What makes a nanobody better against a MarR family regulator

The surface covered here is a mixed patch of helix, strand and loop on a MarR family transcriptional regulator from Paracoccaceae bacterium. Greasy isoleucines sit in a loop, lysines surround them, and a few acidic residues lie to one side. MarR family proteins are DNA-binding regulators of transcription. The binder is a nanobody, a single antibody domain that makes contact mostly through three loops, CDR1 to CDR3.

All structures and trial outcomes below were computed, not measured. Whether any of these designs really binds is unknown.

Target sequence: MTEYNLSNFLPYQVSALAGKLSRELEKRYNLDHHLTVPEWRVLFHLSQSGIIKMNKLLIKVDLHKSRVSRACKRLENSGLINRENNPADKRETFLSLTGEGKKLMSELKPIAVQYNEKLIQLLGSEGPAFTKGLKVLLESEEP
Starting nanobody: EVQLVESGGGLVQAGGSLRLSCVASGIILEDHQIAWYRQPPGNERDWVATILESRTNYADSVKGRFTVSRDNAKNTLYLQMNSLEPEDTATYYCWDYDDDIWGQGTLVTVSS

Modelled complex:
Amino acid sequence: MTEYNLSNFLPYQVSALAGKLSRELEKRYNLDHHLTVPEWRVLFHLSQSGIIKMNKLLIKVDLHKSRVSRACKRLENSGLINRENNPADKRETFLSLTGEGKKLMSELKPIAVQYNEKLIQLLGSEGPAFTKGLKVLLESEEP
Amino acid sequence: EVQLVESGGGLVQAGGSLRLSCVASGIILEDHQIAWYRQPPGNERDWVATILESRTNYADSVKGRFTVSRDNAKNTLYLQMNSLEPEDTATYYCWDYDDDIWGQGTLVTVSS
Repeated sequence: MTEYNLSNFLPYQVSALAGKLSRELEKRYNLDHHLTVPEWRVLFHLSQSGIIKMNKLLIKVDLHKSRVSRACKRLENSGLINRENNPADKRETFLSLTGEGKKLMSELKPIAVQYNEKLIQLLGSEGPAFTKGLKVLLESEEP
Repeated sequence: EVQLVESGGGLVQAGGSLRLSCVASGIILEDHQIAWYRQPPGNERDWVATILESRTNYADSVKGRFTVSRDNAKNTLYLQMNSLEPEDTATYYCWDYDDDIWGQGTLVTVSS
């Protein structure tokens, strides 16, 4: 085995895999829904807790802040999320799903679950080791 | 170390009430987004309620019957459950969205 090349370099491999999985998931929800990746991620986070502060959402979604902010504006304009200012601090805003946003997420959740199940099936007996390895790297405090 | 401990579960007849508690350590609860979830027997965990500062949000299935609240002095989150139905039978968890930490859960059984 070659000591070093891109096909054996974990940061490159992980980046390439993340891109591949994201594109495959995007294809599935875009057959009927026409969502961008930032829009999908915003909706996913909101479906997890019902309401989120904008500044925390910007941190939790692993994308450039400008892409996330524009996605939130598009989702608000489409009637899928609500935006409310904090009365005590108008620079602080809260986001939540509208009724239509909740309805959309009820349609999207099965798509995401089925794709995740496909990935688990593809991994087969390697799945537990793969998941454990991901957890080790994700939980590391190193940048 | 962040830790969440739920309590207050038990057996109750339909139509009854329970109040669940979630005591937090290692964080200031007021600064975090904490949600209540439940897992009915043999099913996935479902979101129930969230409190964020003074705002509350509820799943449609519990709206009007359940109330989430927080006591900052005790660093404790509460879930007041009224008009309980057998379908509310589940293990109830609190979840820290910011740290992705779950409590161990407290079992609620509603008998008819």

Residues are numbered sequentially along each chain, not by an antibody scheme. In each trial, changes were made to the best design so far, the parent.

Trial 1 changed threonine 50 to valine in CDR2 and aspartate 98 to serine in CDR3. The pair was inferior by the score, so the starting design remained the parent. There, Thr50 had hydrogen-bonded to the backbone of the target's Ser49 and packed against its Ile51, while Asp98 had formed a salt bridge with the target's Lys56. The variant gave no reliable pose, but neither new side chain carries a charge to offer Lys56, which may be part of the cost.

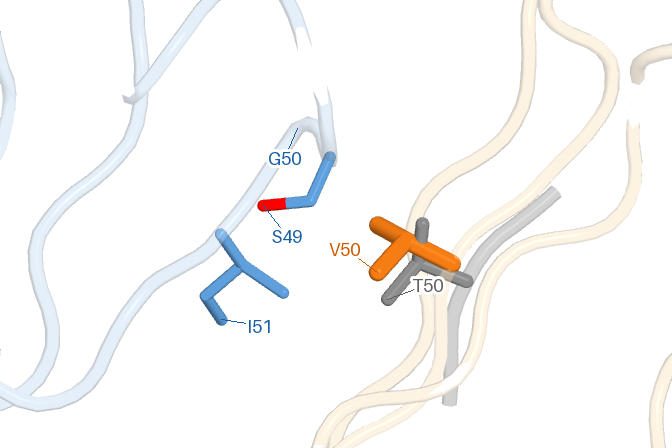
Close-up of threonine 50 to valine, old side chain gray and new one orange, with the target's Ser49, Gly50 and Ile51 in blue; the variant is laid onto the earlier design's pose. Only one of the repeated predictions is pictured each time, with dashes for its possible hydrogen bonds; only those that persist from model to model count as bonds in the text.

Trial 2 changed glutamine 33 to tryptophan in CDR1 and leucine 52 to lysine in CDR2. This was disfavored by the calculation, and the parent stayed. Gln33 had hydrogen-bonded to the backbone of the target's Ile51 and Lys53. Leu52 had rested against Ile51, Ile52, Lys53 and Phe94. The new contacts could not be modelled dependably. A likely problem is that lysine put a positive charge where a greasy side chain had met isoleucines and another lysine.

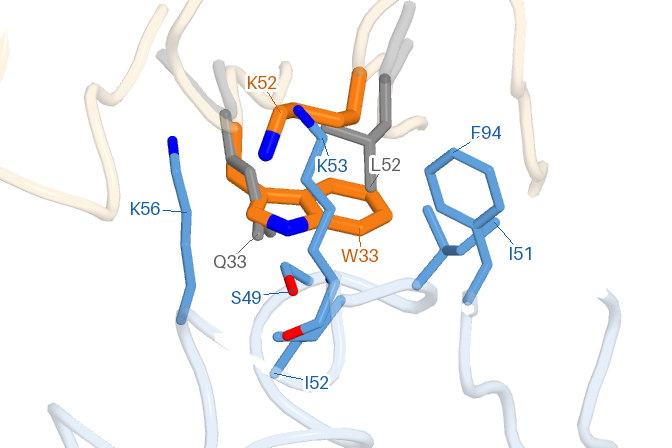
Close-up of glutamine 33 to tryptophan and leucine 52 to lysine, laid onto the earlier design's pose, with the target's Ser49, Ile51, Ile52, Lys53, Lys56 and Phe94.

Trial 3 paired threonine 50 to valine with aspartate 98 to glutamate. By the score the variant was again inferior, and the parent was kept. Glutamate preserves the negative charge that faced the target's Lys56, so the loss of threonine's polar group near Ser49 is one possible reason. With no trustworthy pose and two changes at once, that remains a guess.

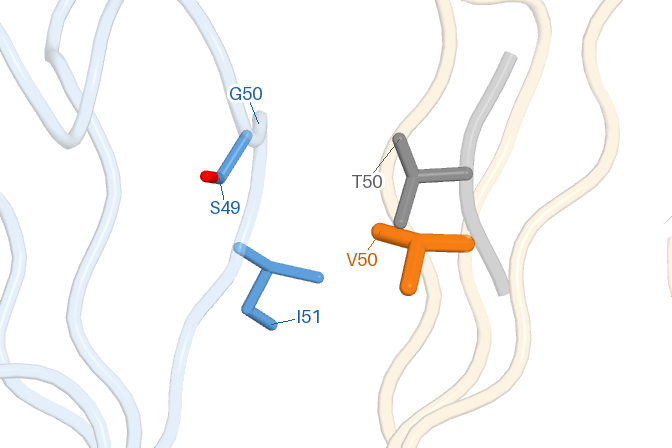
Close-up of threonine 50 to valine, with the target's Ser49, Gly50 and Ile51.

Trial 4 changed threonine 50 to tyrosine and, in CDR3, tyrosine 97 to glycine. The calculation disfavored the pair, leaving the parent in place. Tyr97 had hydrogen-bonded to the target's His45 and packed against Ile52 and Lys60, with its backbone also bonded to Lys60. No dependable pose showed what replaced this, but glycine has no side chain with which to make the first two kinds of contact.

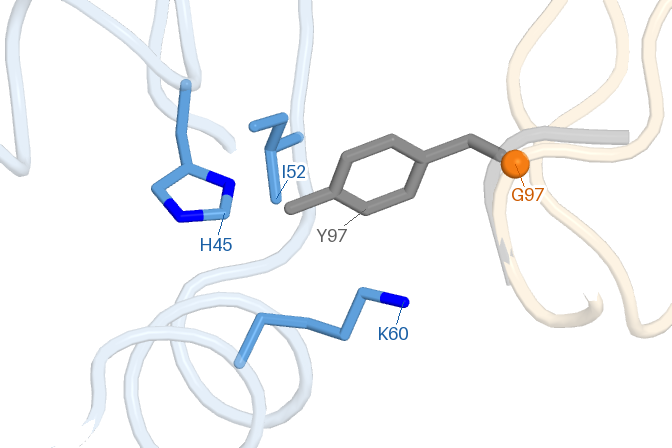
Close-up of tyrosine 97 to glycine, laid onto the earlier design's pose, with the target's His45, Ile52 and Lys60.

Trial 5 changed two CDR2 residues, threonine 50 to leucine and leucine 52 to threonine. The result was inferior by the score, and the parent did not change. Position 50 lost its polar group beside Ser49, while position 52 lost greasy bulk beside Ile51, Ile52 and Phe94. That swap probably suited neither spot, though the pose was too uncertain to check.

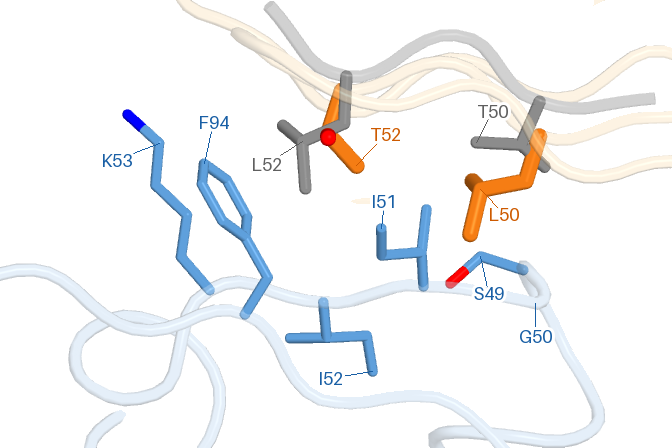
Close-up of leucine 52 to threonine and threonine 50 to leucine, laid onto the earlier design's pose, with the target's Ser49, Gly50, Ile51, Ile52, Lys53 and Phe94.

Trial 6 changed isoleucine 28 to threonine in CDR1 and tryptophan 95 to histidine in CDR3. This variant was superior by the score and became the new parent. Residue 28 made no steady contact before or after, and residue 95 gave up its packing against the target's Gln48. Elsewhere, the binder's Asn57 came to rest against Ile51 and Tyr97 against Lys56, while Arg55 left Ile51. These small shifts do not clearly explain the gain.

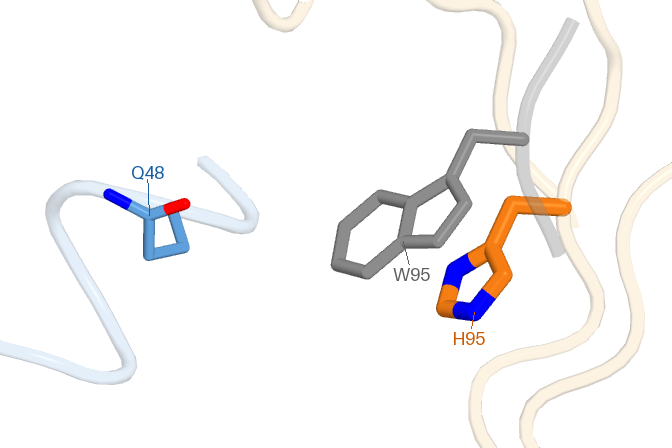
Close-up of tryptophan 95 to histidine, with the target's Gln48.

Trial 7 combined glutamate 30 to aspartate and glutamine 33 to serine, both in CDR1, with aspartate 99 to asparagine in CDR3. The calculation favored the trio, which was carried forward. Ser33 kept the hydrogen bond to the backbone of Ile51 but lost the one to Lys53 and the packing against Ile52 and Lys56. Residue 30 had no steady contact either way, and Asn99 only grazed Lys60. Asn57 gained a hydrogen bond to the backbone of Gly50, while Asp60 lost a salt bridge with Lys102. The contacts do not say which change helped.

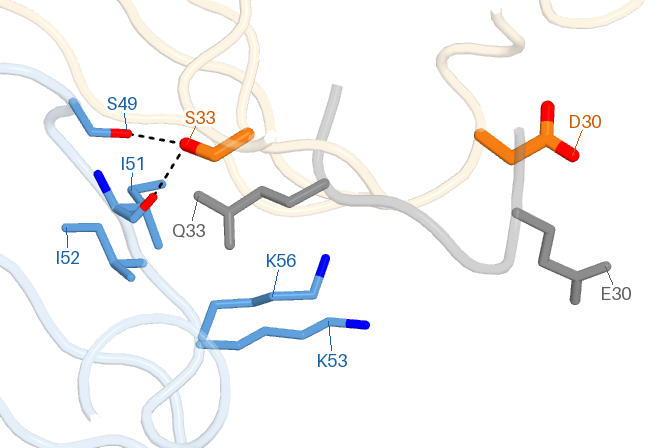
Close-up of glutamine 33 to serine and glutamate 30 to aspartate, with the target's Ser49, Ile51, Ile52, Lys53 and Lys56.

Trial 8 changed arginine 55 to isoleucine in CDR2 and aspartate 98 to glutamate. It came out level with the parent by the score, and the parent was retained. Arg55 had formed a salt bridge with the target's Glu84 and packed against Phe94; Ile55 lost the first, kept the second and added Ile51. Glu98 preserved the salt bridge with Lys56. Greasy contact may have made up for the lost charge pairing.

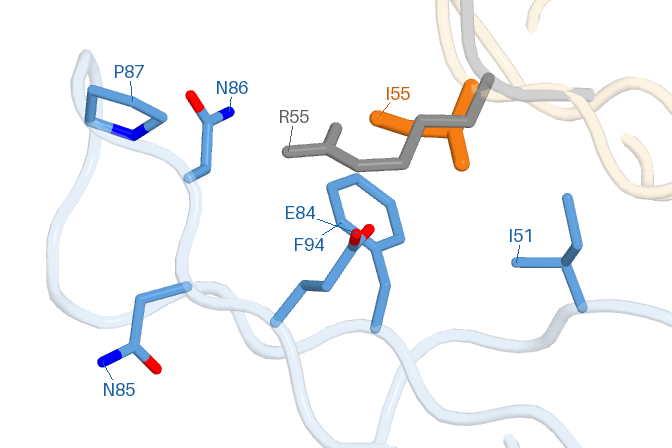
Close-up of arginine 55 to isoleucine, with the target's Ile51, Glu84, Asn85, Asn86, Pro87 and Phe94.

Trial 9 changed two CDR1 residues, serine 33 to glutamate and alanine 35 to histidine. This was far inferior by the score, and the parent stood. Ser33 had held the backbone of the target's Ile51, and Ala35 had touched Ser49 only lightly. Both replacements are much larger, so crowding is a plausible cause, but no pose was firm enough to show it.

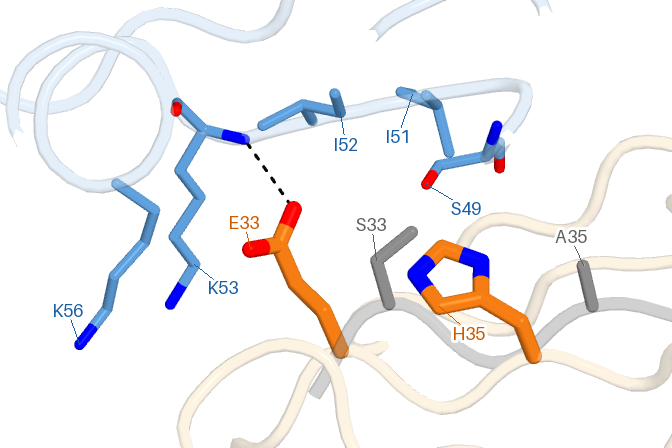
Close-up of serine 33 to glutamate and alanine 35 to histidine, with the target's Ser49, Ile51, Ile52, Lys53 and Lys56.

Trial 10 joined serine 33 to glutamate with arginine 55 to phenylalanine. The calculation strongly disfavored it, and the parent was unchanged. Phenylalanine cannot form the salt bridge that Arg55 had made with the target's Glu84. Still, the loss of that bridge had cost nothing visible in trial 8, so it is a weak explanation here, and the pose was unreliable.

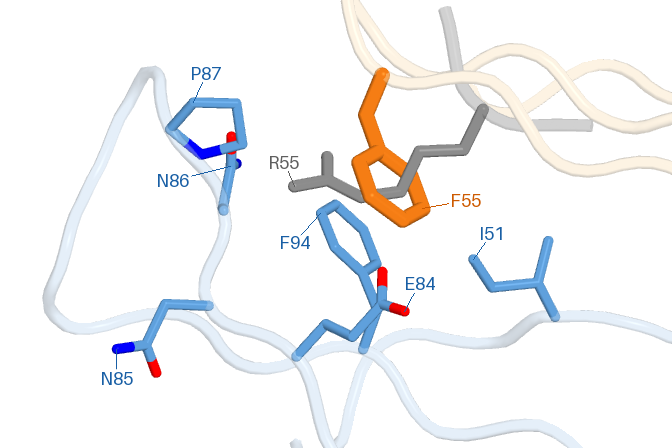
Close-up of arginine 55 to phenylalanine, with the target's Ile51, Glu84, Asn85, Asn86, Pro87 and Phe94.

Trial 11 changed glutamate 53 to histidine in CDR2 and tyrosine 97 to leucine. It was inferior by the score and was not carried forward. Glu53 had formed a salt bridge with the target's Lys53 while sitting near the like-charged Glu92; His53 instead hydrogen-bonded to Glu92. Leu97 kept only its packing against Ser49, losing His45, Ile52 and Lys60. Leucine has no hydroxyl to offer His45, which probably contributed.

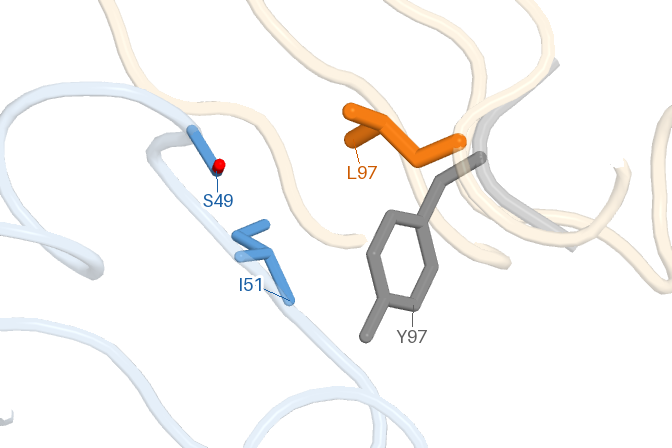
Close-up of tyrosine 97 to leucine, the old binder laid onto the new pose, with the target's Ser49 and Ile51.

Trial 12 changed glutamate 53 to glycine and histidine 95 to serine. The variant was far superior by the score and became the parent. Gly53 made no steady contact, so the salt bridge with Lys53 and the packing against Phe94 were gone, but so was the negative charge near the target's Glu92. Residue 95 had no steady contact before or after. Relief from that repulsion may have helped, though the contacts alone do not account for so large a gain.

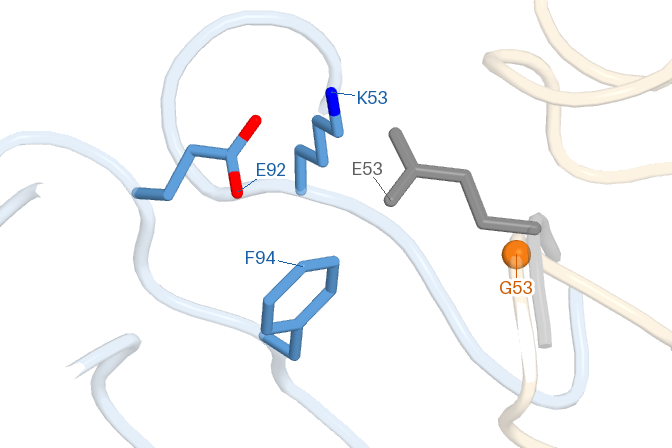
Close-up of glutamate 53 to glycine, with the target's Lys53, Glu92 and Phe94.

Trial 13 changed serine 33 to aspartate and, in CDR2, tyrosine 58 to aspartate. This was heavily disfavored by the calculation, and the parent stayed. Asp33 gained a salt bridge with the target's Lys56, and residue 58 kept its backbone hydrogen bond to Lys102. Against that, Thr50 lost packing against Ser49 and Gly50, and Tyr97 lost its hydrogen bond to His45. The modelled contacts do not explain so large a drop.

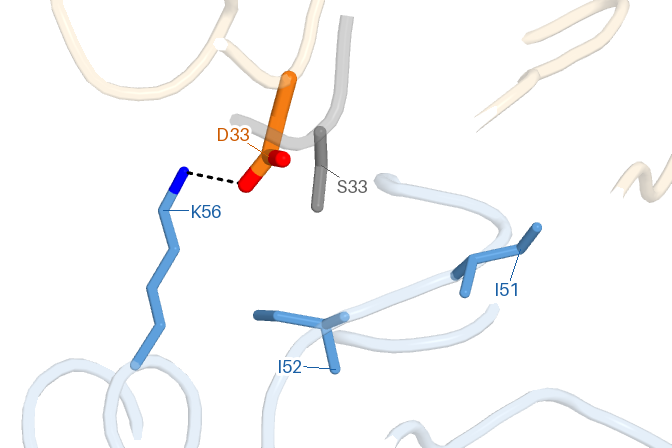
Close-up of serine 33 to aspartate, with the target's Ile51, Ile52 and Lys56.

Trial 14 changed serine 33 to leucine and aspartate 98 to tryptophan. It was far inferior by the score, so the parent held. Ser33 had hydrogen-bonded to the backbone of Ile51, and Asp98 had lain against Lys56. Leucine cannot make that hydrogen bond and tryptophan has no negative charge for the lysine, a likely double loss, although the modelled pose could not be trusted.

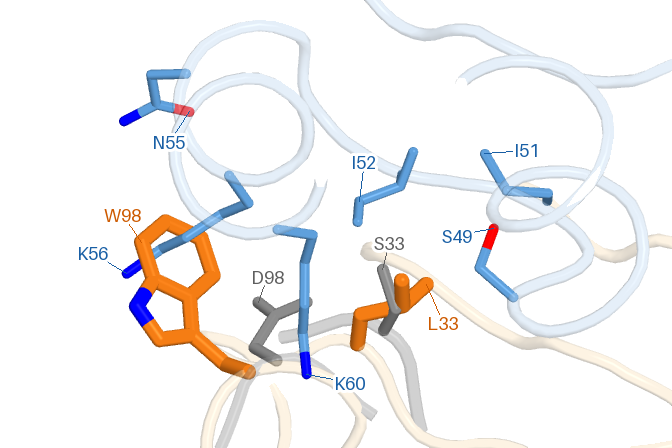
Close-up of aspartate 98 to tryptophan and serine 33 to leucine, laid onto the earlier design's pose, with the target's Ser49, Ile51, Ile52, Asn55, Lys56 and Lys60.

Trial 15 changed aspartate 31 to glutamate in CDR1 and tyrosine 97 to asparagine. The calculation disfavored the pair, and the parent was kept. Asp31 had formed a salt bridge with the target's Lys53; Glu31 showed only a backbone hydrogen bond there. Asn97 bonded to the backbone of Ser49 but lost the contacts with His45, Gln48, Ile52 and Lys60. Asparagine is smaller and has no aromatic ring, which probably explains some of the lost packing.

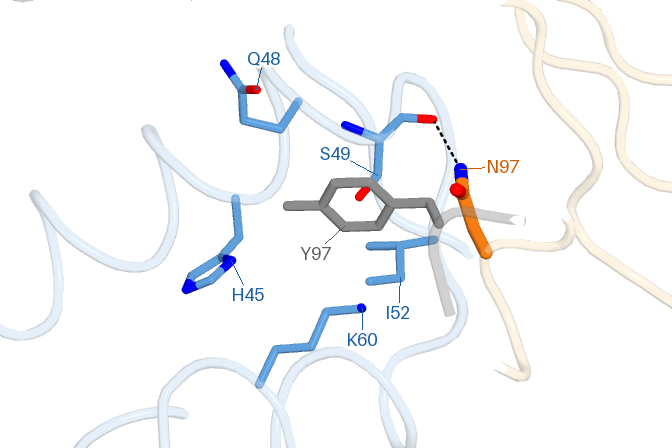
Close-up of tyrosine 97 to asparagine, with the target's His45, Gln48, Ser49, Ile52 and Lys60.

Trial 16 changed asparagine 57 to aspartate in CDR2 and aspartate 100 to arginine in CDR3. The score put it level with the parent, which was retained. Asp57 replaced a hydrogen bond to the target's Lys102 with a salt bridge, but the binder's Asp60 lost its own salt bridge with that lysine. One charge pairing seems to have been traded for another. Arg100 made no steady contact.

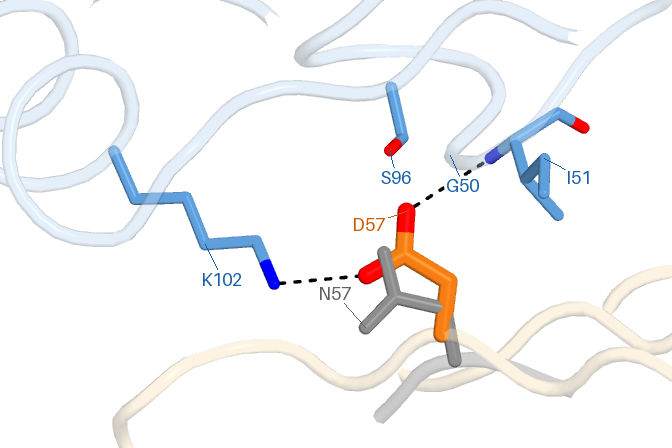
Close-up of asparagine 57 to aspartate, with the target's Gly50, Ile51, Ser96 and Lys102.

Trial 17 paired serine 33 to threonine with asparagine 57 to aspartate. It was superior by the score and replaced the parent. Thr33 gave up the hydrogen bond to the backbone of Ile51 and packed against Ile52, where its extra methyl group may have helped. Asp57 again formed a salt bridge with Lys102, and Asp60 again lost one. The same aspartate had come out level in trial 16, which hints at the threonine, but Arg100 could have masked a benefit there.

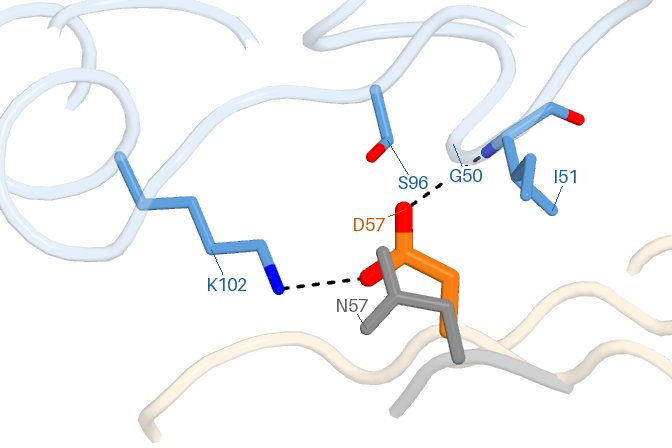
Close-up of asparagine 57 to aspartate, with the target's Gly50, Ile51, Ser96 and Lys102.

The trial 17 design was the best overall, far superior to the starting nanobody by the score, with a confidently predicted interface.

Final nanobody: EVQLVESGGGLVQAGGSLRLSCVASGITLDDHTIAWYRQPPGNERDWVATILGSRTDYADSVKGRFTVSRDNAKNTLYLQMNSLEPEDTATYYCSDYDNDIWGQGTLVTVSS

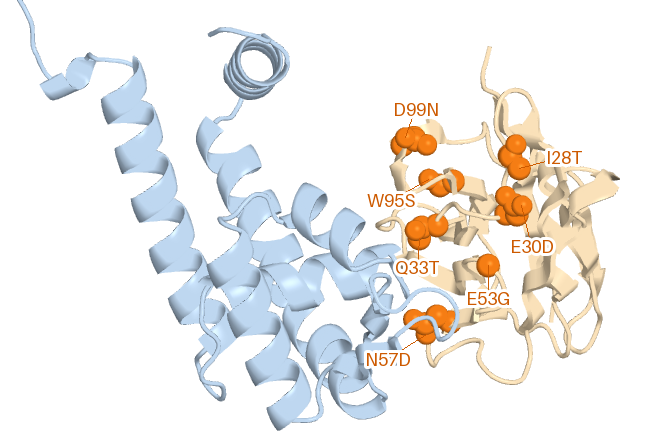
The whole final complex, target pale blue and binder pale orange, with side chains that differ from the start shown as orange spheres.

What does this target want from a binder? The predictions favor a small, uncharged polar residue at position 33, beside Ile51 and Ile52. Serine and threonine both appeared in favored designs, while every trial that put glutamate, aspartate, leucine or tryptophan there lost. At position 97 they favor tyrosine, which reaches Gln48, Ser49, Ile52 and Lys60; glycine, leucine and asparagine all came with losses. Threonine at 50, near Ser49, and leucine at 52, against the isoleucines and Phe94, also look worth keeping. All of these replacements were tested alongside other changes, so the evidence is consistent rather than isolated.

Charge matters by location. Acidic residues appear to suit the lysines: Asp31 by Lys53, Asp57 by Lys102, and an acid at 98 by Lys56, where glutamate was tolerated in one pairing. Arg55 pairs with Glu84, though isoleucine held level there. The predictions lean against a negative charge at 53, close to Glu92, and glycine there was part of the largest gain. Position 95 seems not to need a large side chain. Above all, a new salt bridge is no guarantee: aspartate 33 made one and its trial still fell far behind.